Researcher: The target is a GreA/GreB family elongation factor from Bacteroidia.
Target sequence: MKGNIKITELDYERLNSLISRAKTDSSIEFKNLDVLASEIKRATKVDSKKIEPEFVTMNSVVKVVTVGTNKPMTVKVVYPKDADFKKRHVSIFSPLGSALLGYKVGDTVSFEAPKGEIDIKIESIDYQPESSGDFSL
Starting binder, our first template: SRIERLANKYVYEILIAVMKLLDESDEDDTEKEIRKKIDKVFKKLRKKFEKEIGEFSEEDEKEFEELKEDFFELYMEQRRQQ

In silico complex, binder last:
Amino acid sequence: MKGNIKITELDYERLNSLISRAKTDSSIEFKNLDVLASEIKRATKVDSKKIEPEFVTMNSVVKVVTVGTNKPMTVKVVYPKDADFKKRHVSIFSPLGSALLGYKVGDTVSFEAPKGEIDIKIESIDYQPESSGDFSL
Amino acid sequence: SRIERLANKYVYEILIAVMKLLDESDEDDTEKEIRKKIDKVFKKLRKKFEKEIGEFSEEDEKEFEELKEDFFELYMEQRRQQ
Repeated sequence: MKGNIKITELDYERLNSLISRAKTDSSIEFKNLDVLASEIKRATKVDSKKIEPEFVTMNSVVKVVTVGTNKPMTVKVVYPKDADFKKRHVSIFSPLGSALLGYKVGDTVSFEAPKGEIDIKIESIDYQPESSGDFSL
Repeated sequence: SRIERLANKYVYEILIAVMKLLDESDEDDTEKEIRKKIDKVFKKLRKKFEKEIGEFSEEDEKEFEELKEDFFELYMEQRRQQ
């Protein structure tokens, strides 16, 4: 069980609406939508202007390292319509993307990948819209 | 699309495959040689996808080829940064 995450009220509202629509869509692509819905419902919600810069928010650019390796990779956690593998934009509905939202630098998070459970450490956040003054995303 | 859904599901493994290929590649490899190596990676990925959704449709084939091209583009961008 993951710890309590912290997200913005704006991200919660948008994600809640999106998840509801995805559950009624015949193209159900992600089996963990209920898990994500529960996590964000239980999350600590804060105003976008007050979230600390070390927390992963929607559209944050995050550097991660798989536990046991020394190879960082950088991904941007995005809404599904903005996913773009060649730019490392990973959907919030992907196992990787959903595992990152609301956690902070220094946290180790886990997600289920096809080959088994993966542990990753959040090494840094290279860009967080809120701390950069970008509230329009 | 079924390929987009699977690419999303496997995104971590595909990203790791890009990094692994960068480590294994010779700086002097030609584009043709790189694409051959990518073809081998995608042959394995195709088997994983077929296990989940069965035989590829025409649309699946086109989208899988697009994913392969996206992999090539990401690889070349990462190589240029090194």
The structures and the verdicts on binding are both computed by a prediction model, and no assay has measured either. Take trial 1, Y12F, in the binder's first helix. What does losing the hydroxyl do?

Modeller: Y12F is predicted to bind far more weakly, so the template stays as it is. Tyr12 hydrogen-bonds to the target's Thr66 and lies against the target's Met73, Phe111 and Ile118. With Phe12 the model can't place the side chain reliably, so there are no new contacts to read. Phenylalanine keeps the ring but can't make that hydrogen bond, which probably matters here.

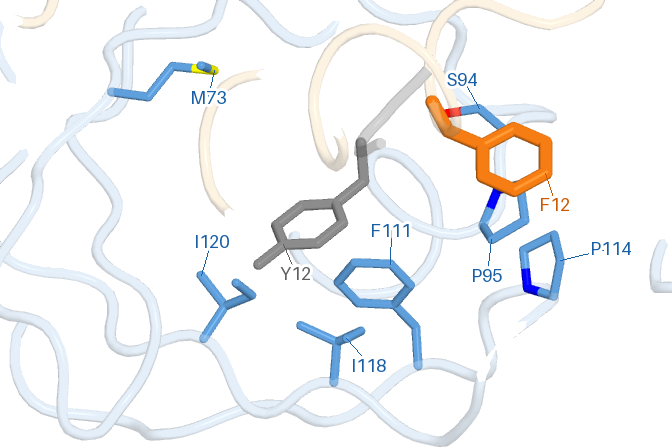
Y12F beside the target's Met73, Phe111 and Ile118, with the old side chain gray, the new one orange and the target's residues blue. In every panel, a dashed line is a polar contact in that particular model; the text goes by what most predictions agree on, which may be fewer bonds.

Researcher: Trial 2 is D70N, in the third helix. The shape hardly changes, but the charge goes. Does that matter?

Modeller: Computed binding goes down sharply, and Asp70 stays. In the template it rests against the target's Lys86. Asn70 still touches Lys86 and adds the target's Phe85, so contact itself isn't lost at this position. The likelier cause is charge: aspartate is negative and lysine positive, while asparagine is neutral. Elsewhere, the binder's Lys9 loses the target's Pro114 and Met19 loses the target's Lys71.

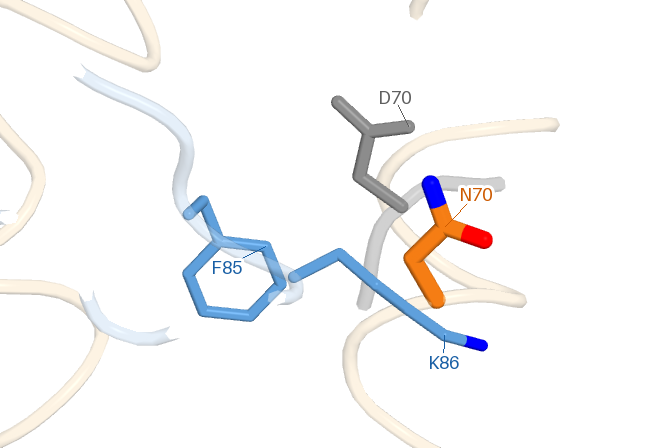
D70N next to the target's Phe85 and Lys86.

Researcher: Trial 3 goes back to position 12 with Y12Q. Can a polar, flexible side chain stand in for the tyrosine?

Modeller: This mutation is computed to be strongly unfavorable, and the template keeps Tyr12. Gln12 does find partners: it touches the target's Pro95, Leu96 and Phe111, and its side chain hydrogen-bonds to the backbone of Leu96 and Glu112. But the bond to Thr66 is gone, as are Met73 and Ile118, and the whole pose shifts. An amide is probably a poor substitute for an aromatic ring among so many greasy neighbors.

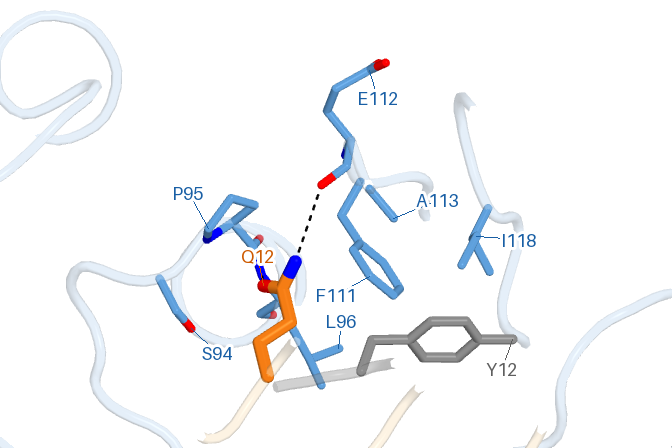
Y12Q among the target's Pro95, Leu96, Phe111 and Glu112.

Researcher: Trial 4, L74D, puts a negative charge in the third helix. What happens?

Modeller: It is predicted to bind far more weakly, so Leu74 remains. Leu74 sits against the target's Phe85, Lys86 and Arg88. Asp74 has no reliable placement in the model, so its contacts can't be compared. An acid might have been expected to suit the lysine and arginine, yet that doesn't rescue it; my inference is that the greasy contact with Phe85 counts for more.

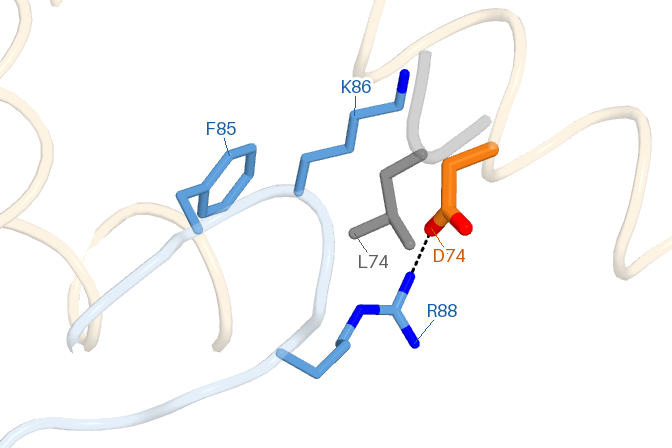
L74D facing the target's Phe85, Lys86 and Arg88.

Researcher: In trial 5, E13P places a proline inside the first helix. How does the template take it?

Modeller: Badly: computed binding drops a long way, and Glu13 is retained. Neither residue does much directly. Glu13 only grazes the target's Ala113, Pro114 and Lys115, and Pro13 only grazes Ala113, Pro114 and Ile118. The changes are in its neighbors, with the binder's Asn8 moving from the target's Ser94 to Ala83 and Lys9 letting go of Pro114. Proline disrupts helices, and that is the probable reason.

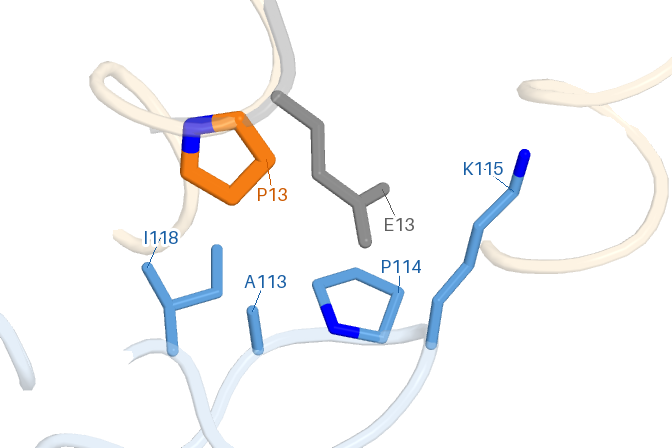
E13P near the target's Ala113, Pro114, Lys115 and Ile118.

Researcher: Trial 6 is K9E, a charge reversal near the start of the first helix. Does the sign matter there?

Modeller: K9E is computed to be very unfavorable, and the template holds on to Lys9. The lysine lies against the target's Pro114, whereas Glu9 has no lasting contact with the target at all. The pose shifts too: the binder's Tyr10 leaves Pro114, and Tyr12 loses its hydrogen bond to Thr66. Glutamate is shorter as well as oppositely charged, so this trial can't say which difference is to blame.

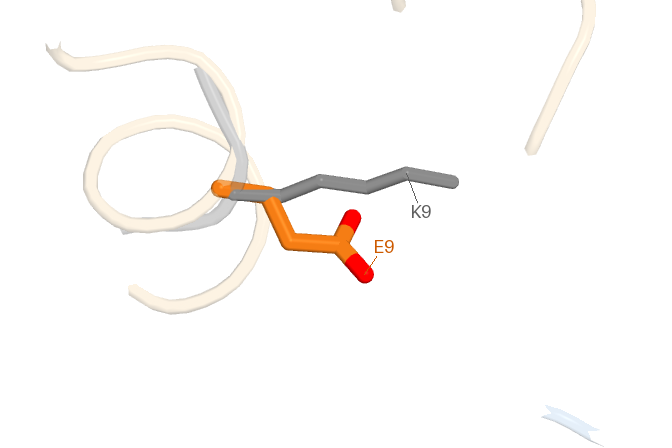
K9E, with the old binder laid onto the new pose and no target residue close enough to be drawn.

Researcher: Trial 7, F71L, swaps an aromatic side chain for a smaller greasy one in the third helix. Is greasy enough?

Modeller: Not by this prediction, which has F71L binding far more weakly. Phe71 stays. It lies against the target's Phe85, while Leu71 just brushes the same residue. The smaller side chain, with no ring, presumably leaves that contact too thin.

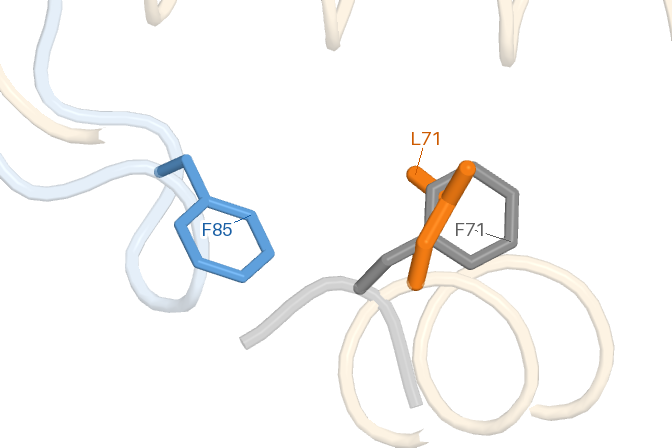
F71L beside the target's Phe85.

Researcher: Trial 8 is V11T, in the first helix. The two side chains are nearly the same size, so is this one neutral?

Modeller: No, computed binding goes down, though the fall is smaller than in the trials so far. Val11 is kept. It touches the target's Leu96; Thr11 touches the target's Val90 instead, and the binder's Tyr12 picks up Leu96. In the third helix, Leu74 loses the target's Lys86. With size nearly equal, the added polarity of threonine against greasy target residues is the likely drawback.

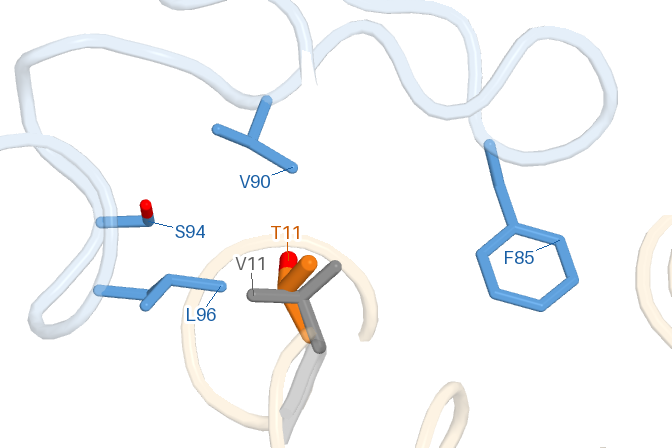
V11T near the target's Val90 and Leu96.

Researcher: Trial 9, L15F, offers a bigger greasy side chain in the middle of the first helix. Does the extra size help?

Modeller: It is predicted to bind much more weakly, and Leu15 stays in the template. Leu15 reaches the target's Met73, Phe85 and Arg88 together, but Phe15 keeps only Met73. The pose shifts, and the binder's Asn8 and Lys9 lose Ser94 and Pro114. The ring is probably too bulky for the space that leucine fills.

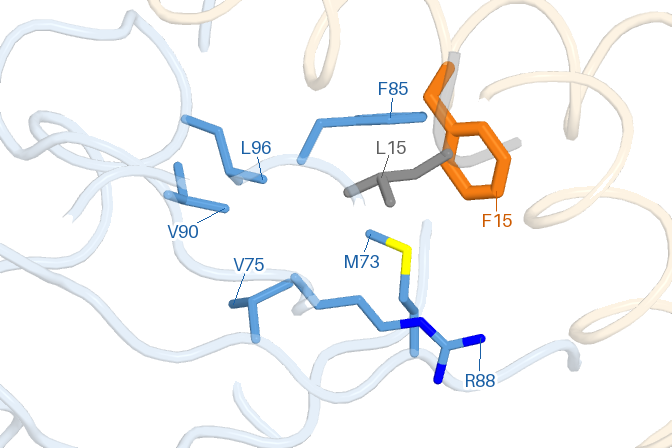
L15F facing the target's Met73, Phe85 and Arg88.

Researcher: Trial 10 makes the same exchange in the third helix: L74F. Is there more room at that position?

Modeller: Apparently not. Computed binding falls by a wide margin, so Leu74 is still in place. Of its contacts with the target's Phe85, Lys86 and Arg88, Phe74 keeps only the one with Arg88. The pose shifts, and the binder's Asn8, Lys9 and Tyr10 leave Ser94 and Pro114. Excess bulk is again the plausible explanation.

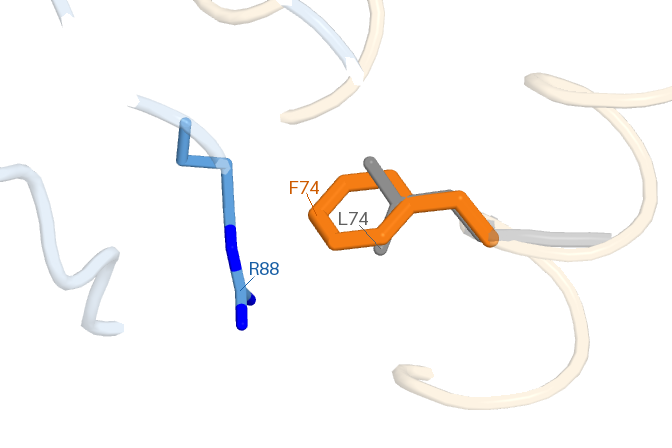
L74F at the target's Arg88, with the old binder laid onto the new pose.

Researcher: Trial 11 is L15I, which holds size and greasiness constant and changes only the branching. Does position 15 notice?

Modeller: It does: L15I is computed to be highly unfavorable, and Leu15 is kept. Ile15 holds the target's Met73 and gains Leu96, but gives up Phe85 and Arg88. The pose shifts again, taking the binder's Lys9 and Tyr10 off Pro114. Since the two side chains are equally greasy, shape is the probable difference.

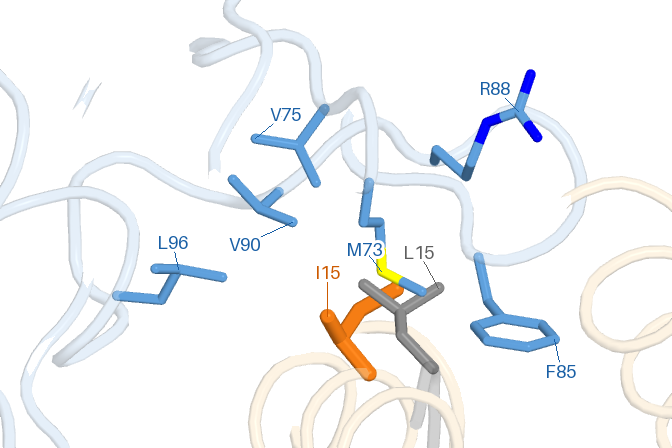
L15I near the target's Met73, Phe85, Arg88 and Leu96.

Researcher: In trial 12, Q78Y brings a large aromatic residue to the third helix. What does it do next to the target's arginine?

Modeller: It is predicted to bind more weakly, by a moderate step, and Gln78 remains. That is hard to read from the contacts. Gln78 hydrogen-bonds to the target's Arg88; Tyr78 keeps that bond and lies against Arg88 as well. The binder's Lys9 even gains a salt bridge with the target's Glu29. The one listed loss is Asn8 against Ser94, which hardly seems a full explanation.

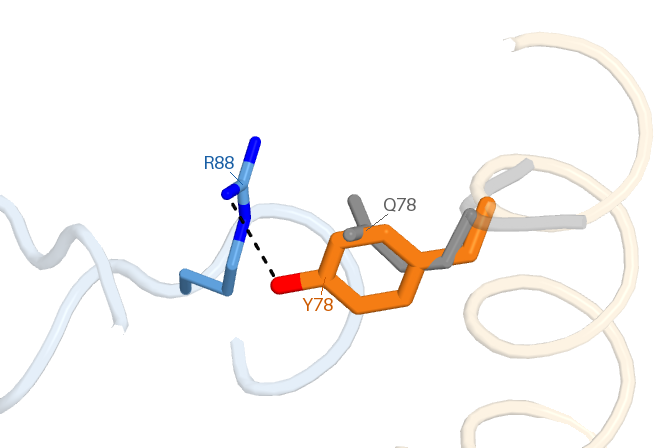
Q78Y beside the target's Arg88.

Researcher: Trial 13 tests branching at position 74 with L74I. Does it go the way of position 15?

Modeller: Yes, computed binding goes down steeply and the template keeps Leu74. Here, though, Ile74 touches the same target residues as before: Phe85, Lys86 and Arg88. The pose shifts around it, with the binder's Asn8 and Lys9 losing Ser94 and Pro114, while Glu77 gains a salt bridge with Arg88. The contacts at position 74 don't account for the drop.

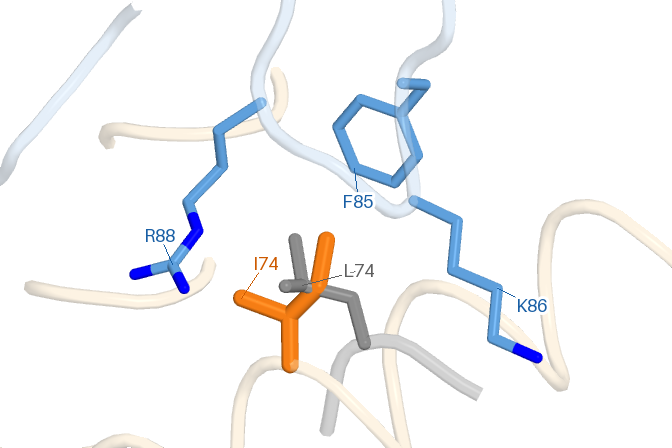
L74I against the target's Phe85, Lys86 and Arg88.

Researcher: Trial 14 is D23E, at the far end of the first helix. The charge is the same and the side chain slightly longer. Any effect?

Modeller: Computed binding is about level with the template, so Asp23 stays. Asp23 forms a salt bridge with the target's Lys71. Glu23 still touches Lys71, although the salt bridge is no longer listed. Both are acids beside a lysine, which may be why the swap costs so little.

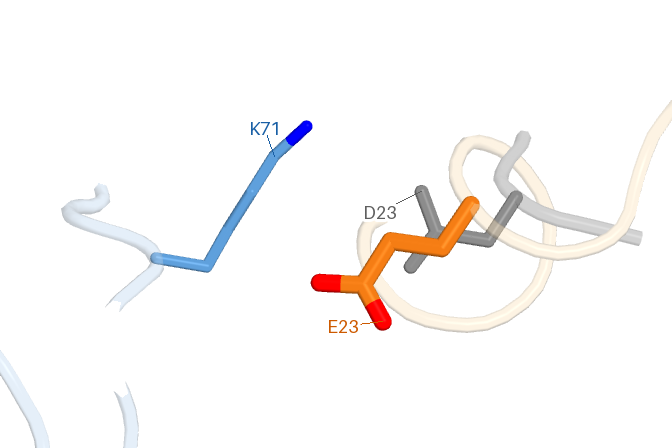
D23E next to the target's Lys71.

Researcher: Trial 15, I14L, is another exchange of branching, this time at position 14 of the first helix. What does the model say?

Modeller: I14L is computed to be favorable, and Leu14 goes into the template. Both side chains lie against the target's Phe85, so the direct contact doesn't explain the gain. The pose shifts: the binder's Asn8 leaves Ser94 for Ala83, where its side chain also hydrogen-bonds to the backbone. Val11 gains the target's Asp84, while Lys9 and Tyr10 lose Pro114. Which of these changes helps is unclear.

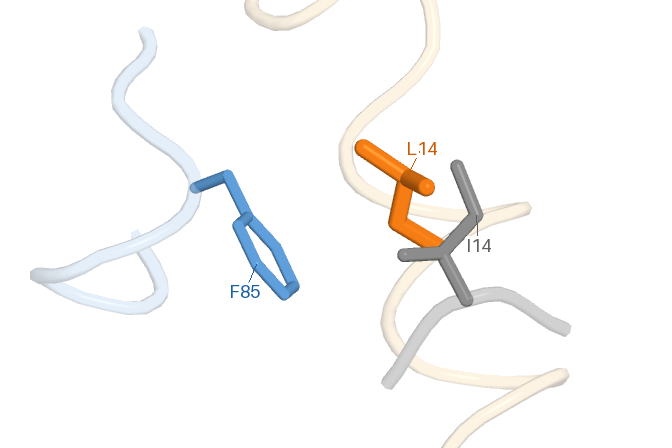
I14L beside the target's Phe85.

Researcher: With Leu14 in the template, trial 16 is E4T, near the start of the first helix. Does removing that charge register?

Modeller: Hardly. Predicted binding is about the same, and Glu4 is kept. Neither Glu4 nor Thr4 has a lasting contact with the target, which fits the flat result. The one listed difference is that the binder's Val18 no longer touches Phe85.

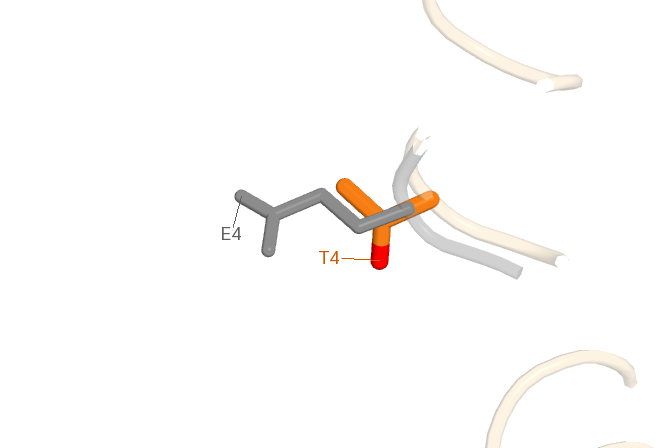
E4T, with no target residue close enough to be drawn.

Researcher: Trial 17 is R5Y, one position along. What does an aromatic residue do there?

Modeller: It is predicted to bind more tightly than the template, so Tyr5 joins Leu14. In the current pose Arg5 has no steady partner, whereas Tyr5 settles against the target's Ile28 and Glu29. The pose shifts back as well: the binder's Asn8 returns to Ser94, and Lys9 and Tyr10 return to Pro114, at the cost of Ala83 and Asp84. A ring that can cover a greasy isoleucine is a reasonable explanation.

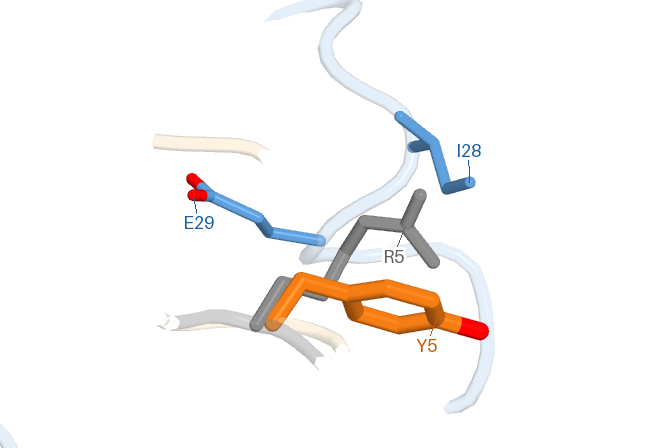
R5Y at the target's Ile28 and Glu29, with the old binder laid onto the new pose.

Researcher: Trial 18 returns to position 13 with E13H, on the template carrying Leu14 and Tyr5. Can histidine replace the glutamate?

Modeller: Computed binding goes down heavily, and Glu13 stays. In this template Glu13 does more than it did at the start: it lies against the target's Pro114 and Lys115, and its side chain hydrogen-bonds to the backbone of Lys115. His13 only skims Lys115. Losing the negative charge beside a lysine probably hurts too.

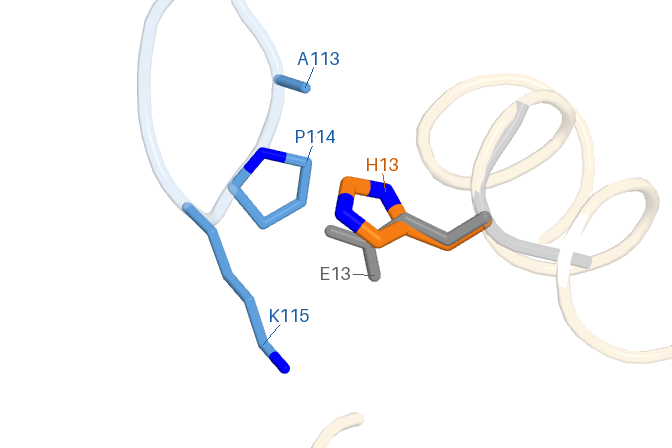
E13H near the target's Ala113, Pro114 and Lys115.

Researcher: Which design comes out best, then?

Modeller: The one carrying R5Y/I14L. It is predicted to bind far more tightly than the starting design, and the model is confident of its interface.
Best design: SRIEYLANKYVYELLIAVMKLLDESDEDDTEKEIRKKIDKVFKKLRKKFEKEIGEFSEEDEKEFEELKEDFFELYMEQRRQQ

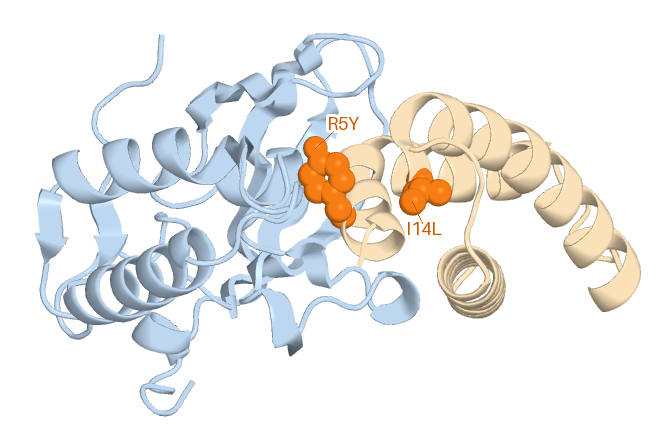
The whole final complex, target pale blue and binder pale orange, with the side chains that differ from the start as orange spheres.

Researcher: What does this target want from a binder?

Modeller: The predictions favor a first helix that presents a greasy stripe, backed by the third helix. Around the target's Phe85, they favor leucine at 14, 15 and 74 and phenylalanine at 71. Position 15 rejects both phenylalanine and isoleucine; position 74 rejects those and aspartate. So greasiness alone isn't enough: the shape has to fit.

Position 12 needs tyrosine's ring and its hydroxyl together, since neither phenylalanine nor glutamine will do. Valine is preferred to threonine at 11, and tyrosine at 5 adds cover over Ile28.

Charge matters around the edge. Acids suit positions near the target's lysines: Asp70 by Lys86, Glu13 by Lys115, and either acid at 23 by Lys71. Lys9 is worth keeping against Pro114, though its one trial doesn't separate charge from length. Position 4 appears tolerant.

What to avoid is proline within the first helix, bulky rings at 15 and 74, and polar replacements in the greasy stripe. Added contact is no guarantee either, as tyrosine at 78 shows. All of this is what the model favors; whether the design really binds is unknown.